# Substitutions in a minibinder against a bacterial transaldolase

The transaldolase surface covered by this 63-residue minibinder consisted of several β-strands and a neighbouring helix. It was largely hydrophobic, but also included an aspartate and an arginine.

Target sequence: MKIFIDTANVDEIISANDMGVICGVTTNPSLIAKEGRDFKEVIKEITTIVDGPISAEVISLKHEEMIDEGIELSKIHPNIVIKIPMTIEGLKAVNVLSSKGIKTNVTLVFSTAQALLAARAGATYVSLS

Starting binder sequence: MEELKLERFGKYIILRIGNFIAVAKAKNPENYDKDSPKIQEIREIMEVLKKEGVEYLFISRLR

Here is the predicted structure of the unmutated complex.
């Protein structure tokens, strides 16, 4: 049994990975900001520590820009999962990214109906808030 | 009808139905068990997502 942990602190990630209990990491912009480091550099460092899915969240609000961000972030490592907010623009981005084989994690989901819509749009993971 | 299993690890609550896993980051993980209303609500979402082929569910914050 292995879990995802929700942090951008590299020391916490190393410790959890050394215990053999994690299969991946979720992050968000607030967690990254707390570390005072460059977003892409933190994400890249996490990929060298954990062999499994790593969520990196887009910051754009329009689906065209979310897609461009998602494609760019996915190039960092095959394990990158694009974390996208549950909005109309977000679901459009999920649908396109899914068609390209890029895995997504839909966040800011507050209900069963929203979870179902995220799943139908092609989400690999769902984050309930 | 698959059994819901609940485990705790630090600040995380781990829920499982068959091979489908949900993980909750909880402020007070000891306050929840399988019969808790919030856990039952999450179970319903897990069953929907499992049927739809979603691989994992996160719950970013429980109290």

All structures and binding effects described here were computed, and none was measured.

The binder's fourth strand paired with the backbone of target V126 and L128. Its helix lay against the target helix spanning T112 to R120, while its first three strands covered target M1, I3, I5, D6, M19 and V21. Each mutant was built from the best design so far and compared with it, and substitutions were carried forward only where stated.

## E7Q/E52R

Predicted binding was weaker with E7Q/E52R. On the binder's helix, R52 still touched target L116 and A119, but replaced a salt bridge to target R120 with a pairing of like charges. On the first strand, Q7 lost steady contact with target M1. Either change could have contributed.

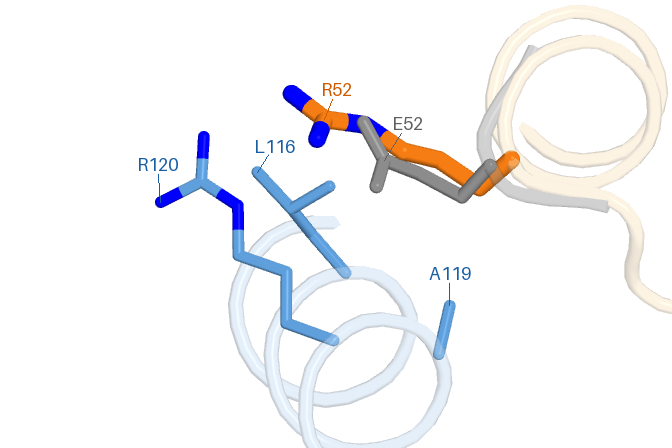
E52R beside target L116, A119 and R120, with the old side chain gray, the new one orange and target residues blue. Each close-up shows one of several predicted models, with close polar atoms joined by dashes; the description keeps to bonds found in a majority of the models.

## V23T

V23T ranked higher and was carried forward. Threonine has valine's branched shape with a hydroxyl replacing one methyl, and both rested on target I3 from the binder's third strand. The contacts did not explain the gain.

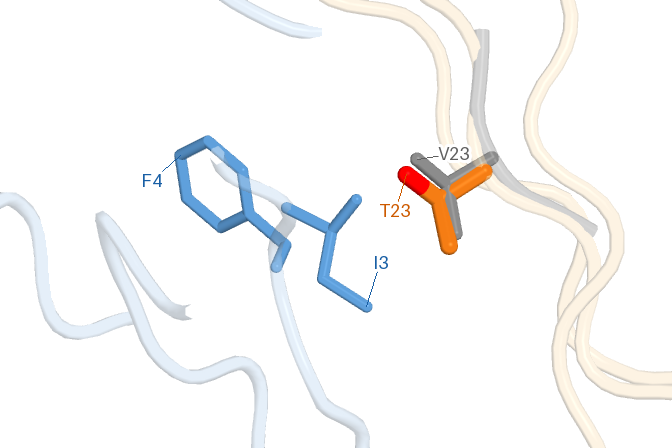
V23T with target I3 and F4.

## V54I/I59L

The V54I/I59L mutant came out far behind in the prediction. In the binder loop before the fourth strand, the larger I54 added target A123 and T124 to its contacts with A119, Y125 and V126. Binder L59 stayed on target L128. Touching more of the target did not ensure a better fit, though the two effects could not be separated.

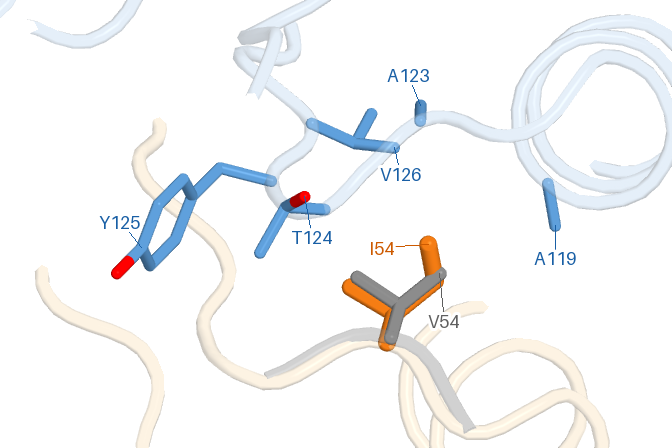
V54I among target A119, A123, T124, Y125 and V126.

## Y12L/Y56M

Y12L/Y56M was predicted to weaken binding greatly. On the binder's second strand, L12 kept target I3 but lost I5 and a hydrogen bond to the D6 backbone. Binder M56 preserved strand pairing but lost target I3 and a hydrogen bond to the F4 backbone. Neither replacement offered tyrosine's combination of ring and hydroxyl.

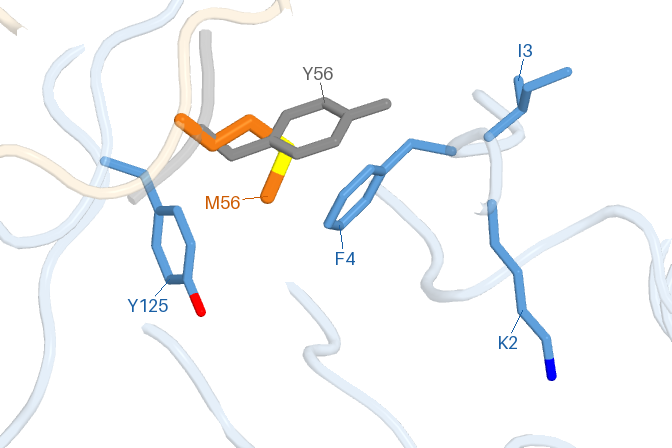
Y56M near target K2, I3, F4 and Y125.

## Y56W/F58N

Y56W/F58N ranked far lower. Both fourth-strand positions kept their backbone pairing, but binder W56 lost the hydrogen bond to target F4 and touched K2 instead of I3, while binder N58 met target S127 instead of D6. Binder Y12 and K25 also lost their hydrogen bonds to target D6, suggesting a wider disturbance.

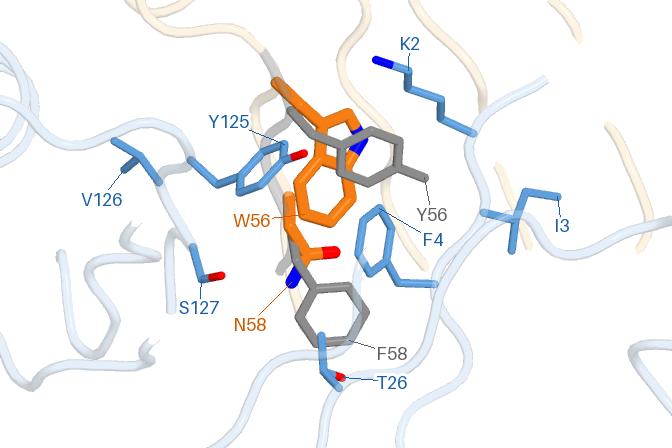
Y56W/F58N with target residues including F4, T26, Y125 and S127.

## E7P

With E7P, predicted binding was far weaker. Binder E7 had rested against target M1, whereas the mutant could not be placed reliably. Proline restricts the backbone and lacks an amide hydrogen, so it may have disrupted the binder's first strand.

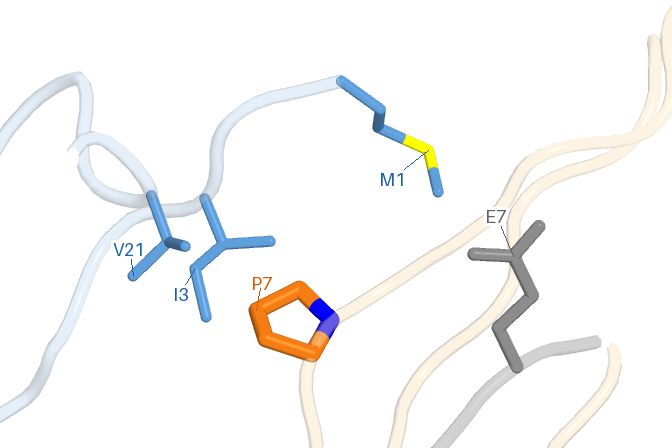
E7P laid onto the earlier design's pose, near target M1, I3 and V21.

## Y12V/L57M

The prediction put Y12V/L57M behind. The short binder V12 only grazed target I3, losing I5 and the hydrogen bond to D6, while binder M57 shifted from target V126 to L128. This again suggested a role for tyrosine's reach, although Y12 was never changed alone.

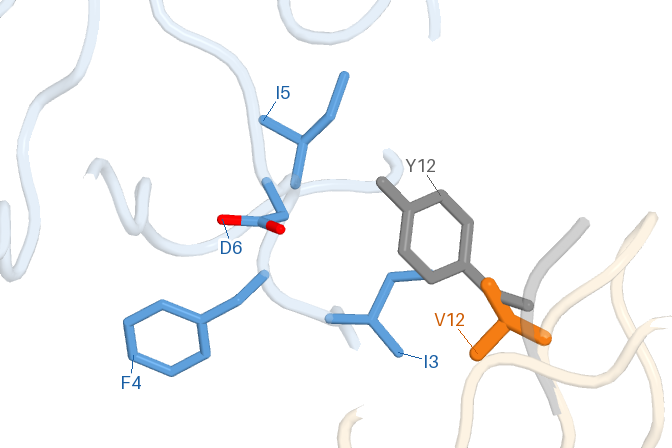
Y12V beside target I3, F4, I5 and D6.

## K25R

K25R ranked lower. On the binder's third strand, arginine preserved the salt bridge to target D6 but lost lysine's packing against that residue and the hydrogen bond to its backbone. The broad, flat tip of arginine apparently fitted less well despite carrying the same charge.

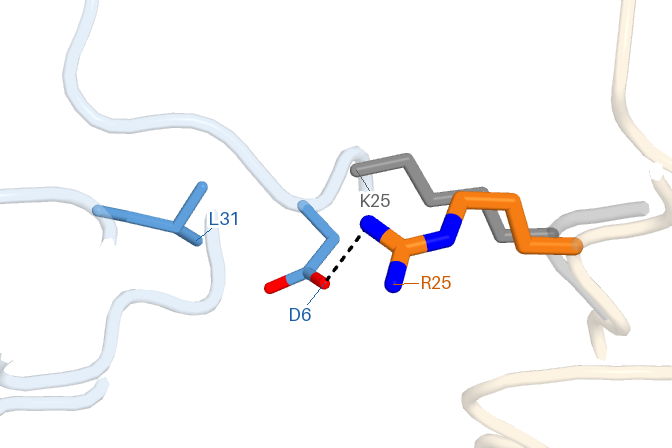
K25R with target D6 and L31.

## I14W/F58R

Predicted binding was much weaker for I14W/F58R. Binder I14 had contacted target M1 and I3, and binder F58 had touched target D6 while pairing with V126 and L128. The mutant's placement was too uncertain to assign contacts. Added bulk or a partly buried charge might have been responsible.

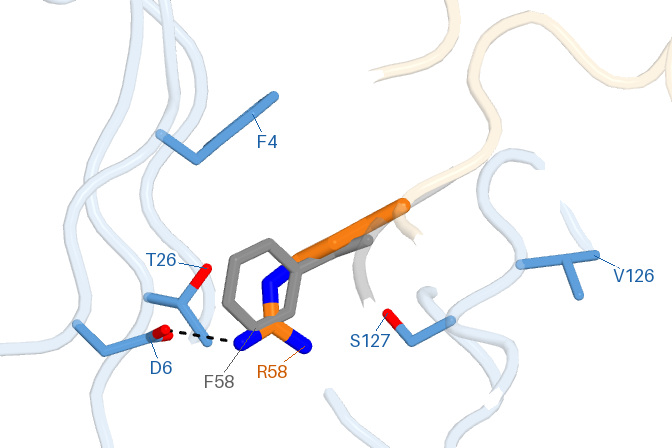
F58R with target F4, D6, T26, V126 and S127.

## I59F

I59F came out far behind in the prediction. The ring kept target L128 and reached S129, while binder K25 lost its packing against target D6. A large aromatic group may have fitted this fourth-strand site poorly.

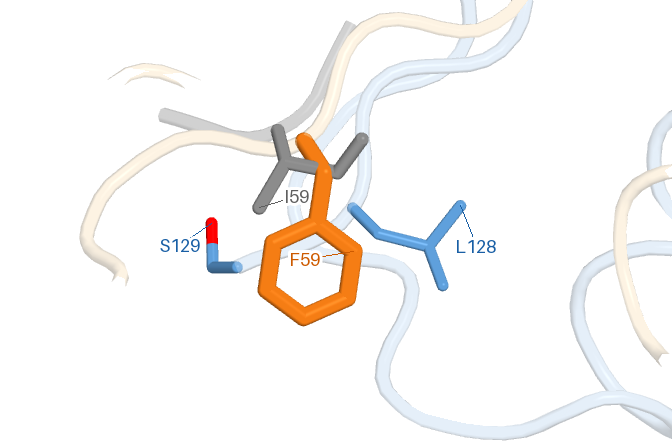
I59F beside target L128 and S129.

## E44L/E52Q

The helix mutant E44L/E52Q ranked far lower. Binder E44 had only brushed target T112, and leucine found no lasting contact. Binder Q52 retained target L116 and A119 but, being neutral, lost the salt bridge to R120, a plausible part of the cost.

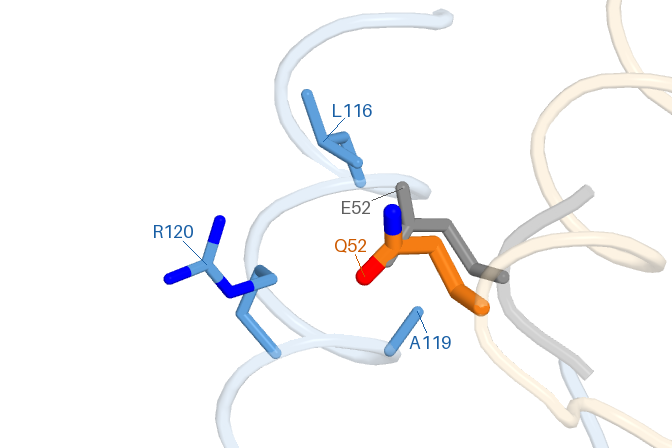
E52Q near target L116, A119 and R120.

## Y56E

Y56E left predicted binding about the same and was not kept. Glutamate maintained contact with target F4 and Y125 and backbone pairing with V126, but lost I3 and the hydrogen bond to F4. New contacts, including binder F58 against target F4 and T26, may have compensated.

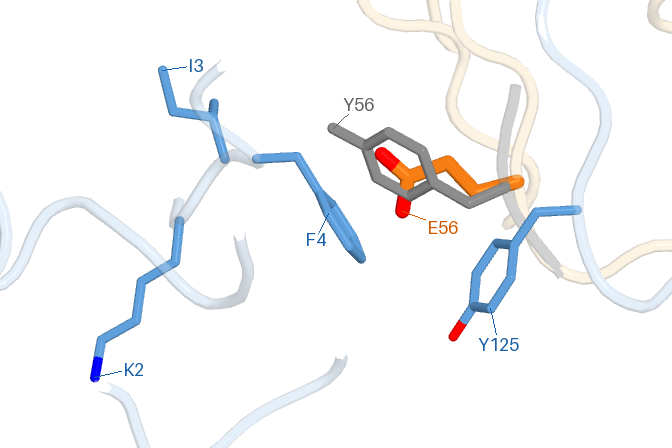
Y56E beside target K2, I3, F4 and Y125.

## E55V

E55V was predicted to weaken binding sharply. In the binder's loop, valine retained both the backbone hydrogen bond to target T124 and the packing against T124 and Y125. These unchanged contacts left the decline unexplained.

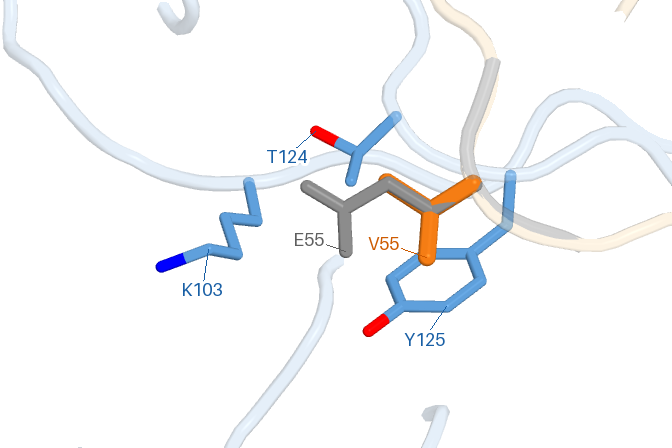
E55V with target K103, T124 and Y125.

## I59K

I59K ranked lower. Lysine kept target L128 and added a hydrogen bond to the S129 backbone. That bond perhaps failed to repay the loss of a branched, hydrophobic side chain well suited to a strand.

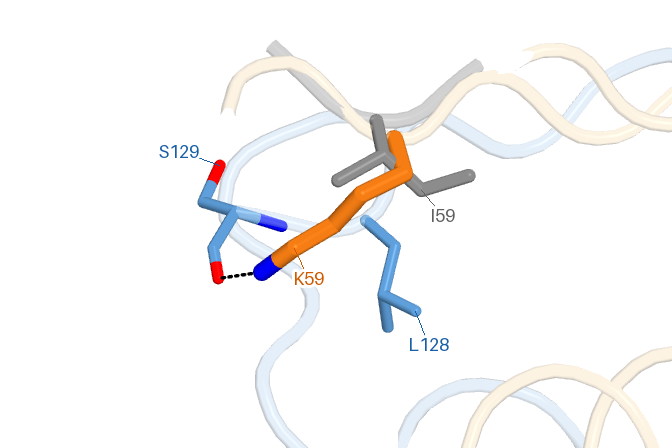
I59K near target L128 and S129.

## Y56H

Predicted binding was stronger with Y56H, which joined V23T in the best design so far. Histidine held on to target F4, Y125 and V126 while giving up I3 and the hydrogen bond to F4. Binder F58 moved from target D6 to F4 and T26. Y56E had produced that shift too, so the advantage may have involved histidine's compact, mostly neutral ring.

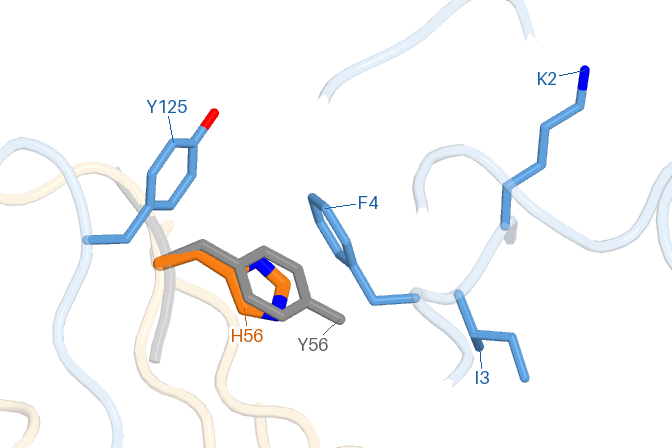
Y56H with target K2, I3, F4 and Y125.

## E52R

On its own, E52R came out behind in the prediction. Contacts with target L116 and A119 survived, but the salt bridge to R120 again gave way to neighbouring positive charges. This single substitution supported a preference for an acidic residue here.

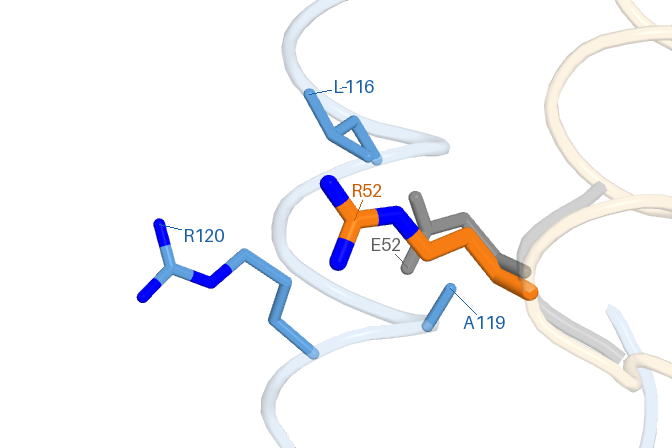
E52R alongside target L116, A119 and R120.

## F9E/I59V

F9E/I59V was predicted to strengthen binding, and both substitutions were kept. On the binder's first strand, F9 had contacted target I3 and V21, whereas E9 only skimmed I3. The smaller binder V59 still met target L128. The contacts offered no clear reason for the gain, and neither substitution could be credited alone.

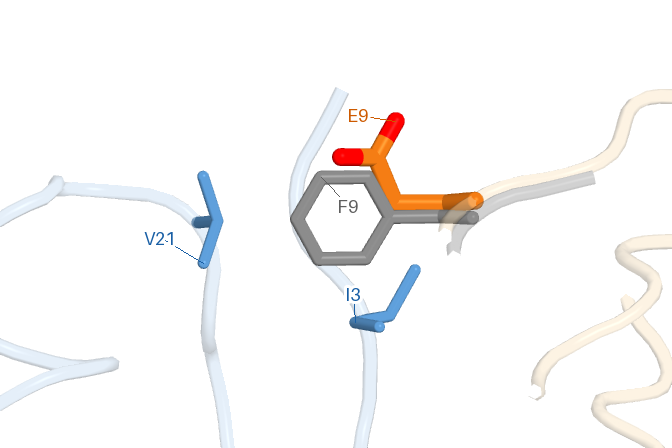
F9E near target I3 and V21.

## L6I

L6I ranked about level with the best design so far and was not retained. Neither side chain made steady contact with the target from this first-strand position, consistent with the lack of effect.

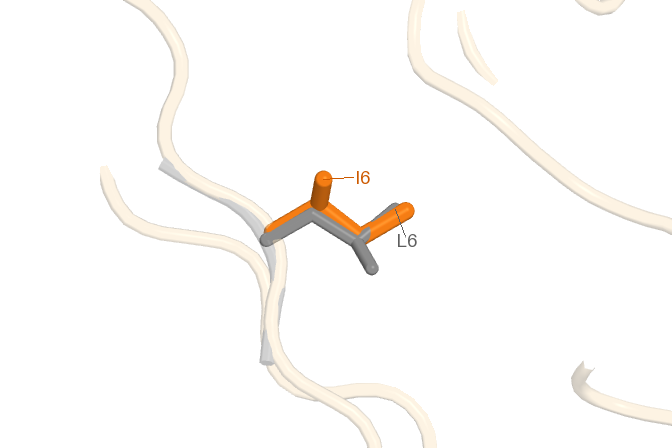
L6I, with no target residue close enough to be drawn.

## The final design and what this target favored

The best design overall carried F9E/V23T/Y56H/I59V. It ranked far higher than the start, and its interface was predicted with confidence.

Final binder sequence: MEELKLEREGKYIILRIGNFIATAKAKNPENYDKDSPKIQEIREIMEVLKKEGVEHLFVSRLR

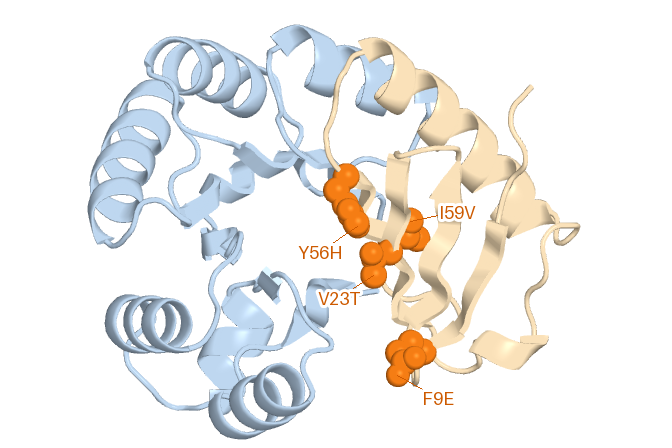
The whole final complex, with the target pale blue, the binder pale orange and the side chains that differ from the start as orange spheres.

The predictions favored a binder whose backbone paired with target T124, V126 and L128 through positions 55, 56, 58 and 60. Hydrophobic binder residues I45, V48, L49 and V54 covered the target's helix and adjacent strand, binder I14 covered target M1 and I3, and binder F58 lay across target F4, T26, N105, Y125 and S127.

The preferred polar residues were glutamate at binder position 52 facing target R120, lysine at 25 and probably tyrosine at 12 reaching the target D6 backbone, and histidine at 56 against target F4 and Y125. Threonine at 23 and glutamate at 55 each ranked above valine, for unclear reasons. Position 59 appeared to suit a compact, β-branched hydrophobic residue, although valine was tested only together with E9.

The predictions disfavored proline at binder position 7, arginine at 25 or 52, and phenylalanine or lysine at 59, even though those last two added contacts with the target.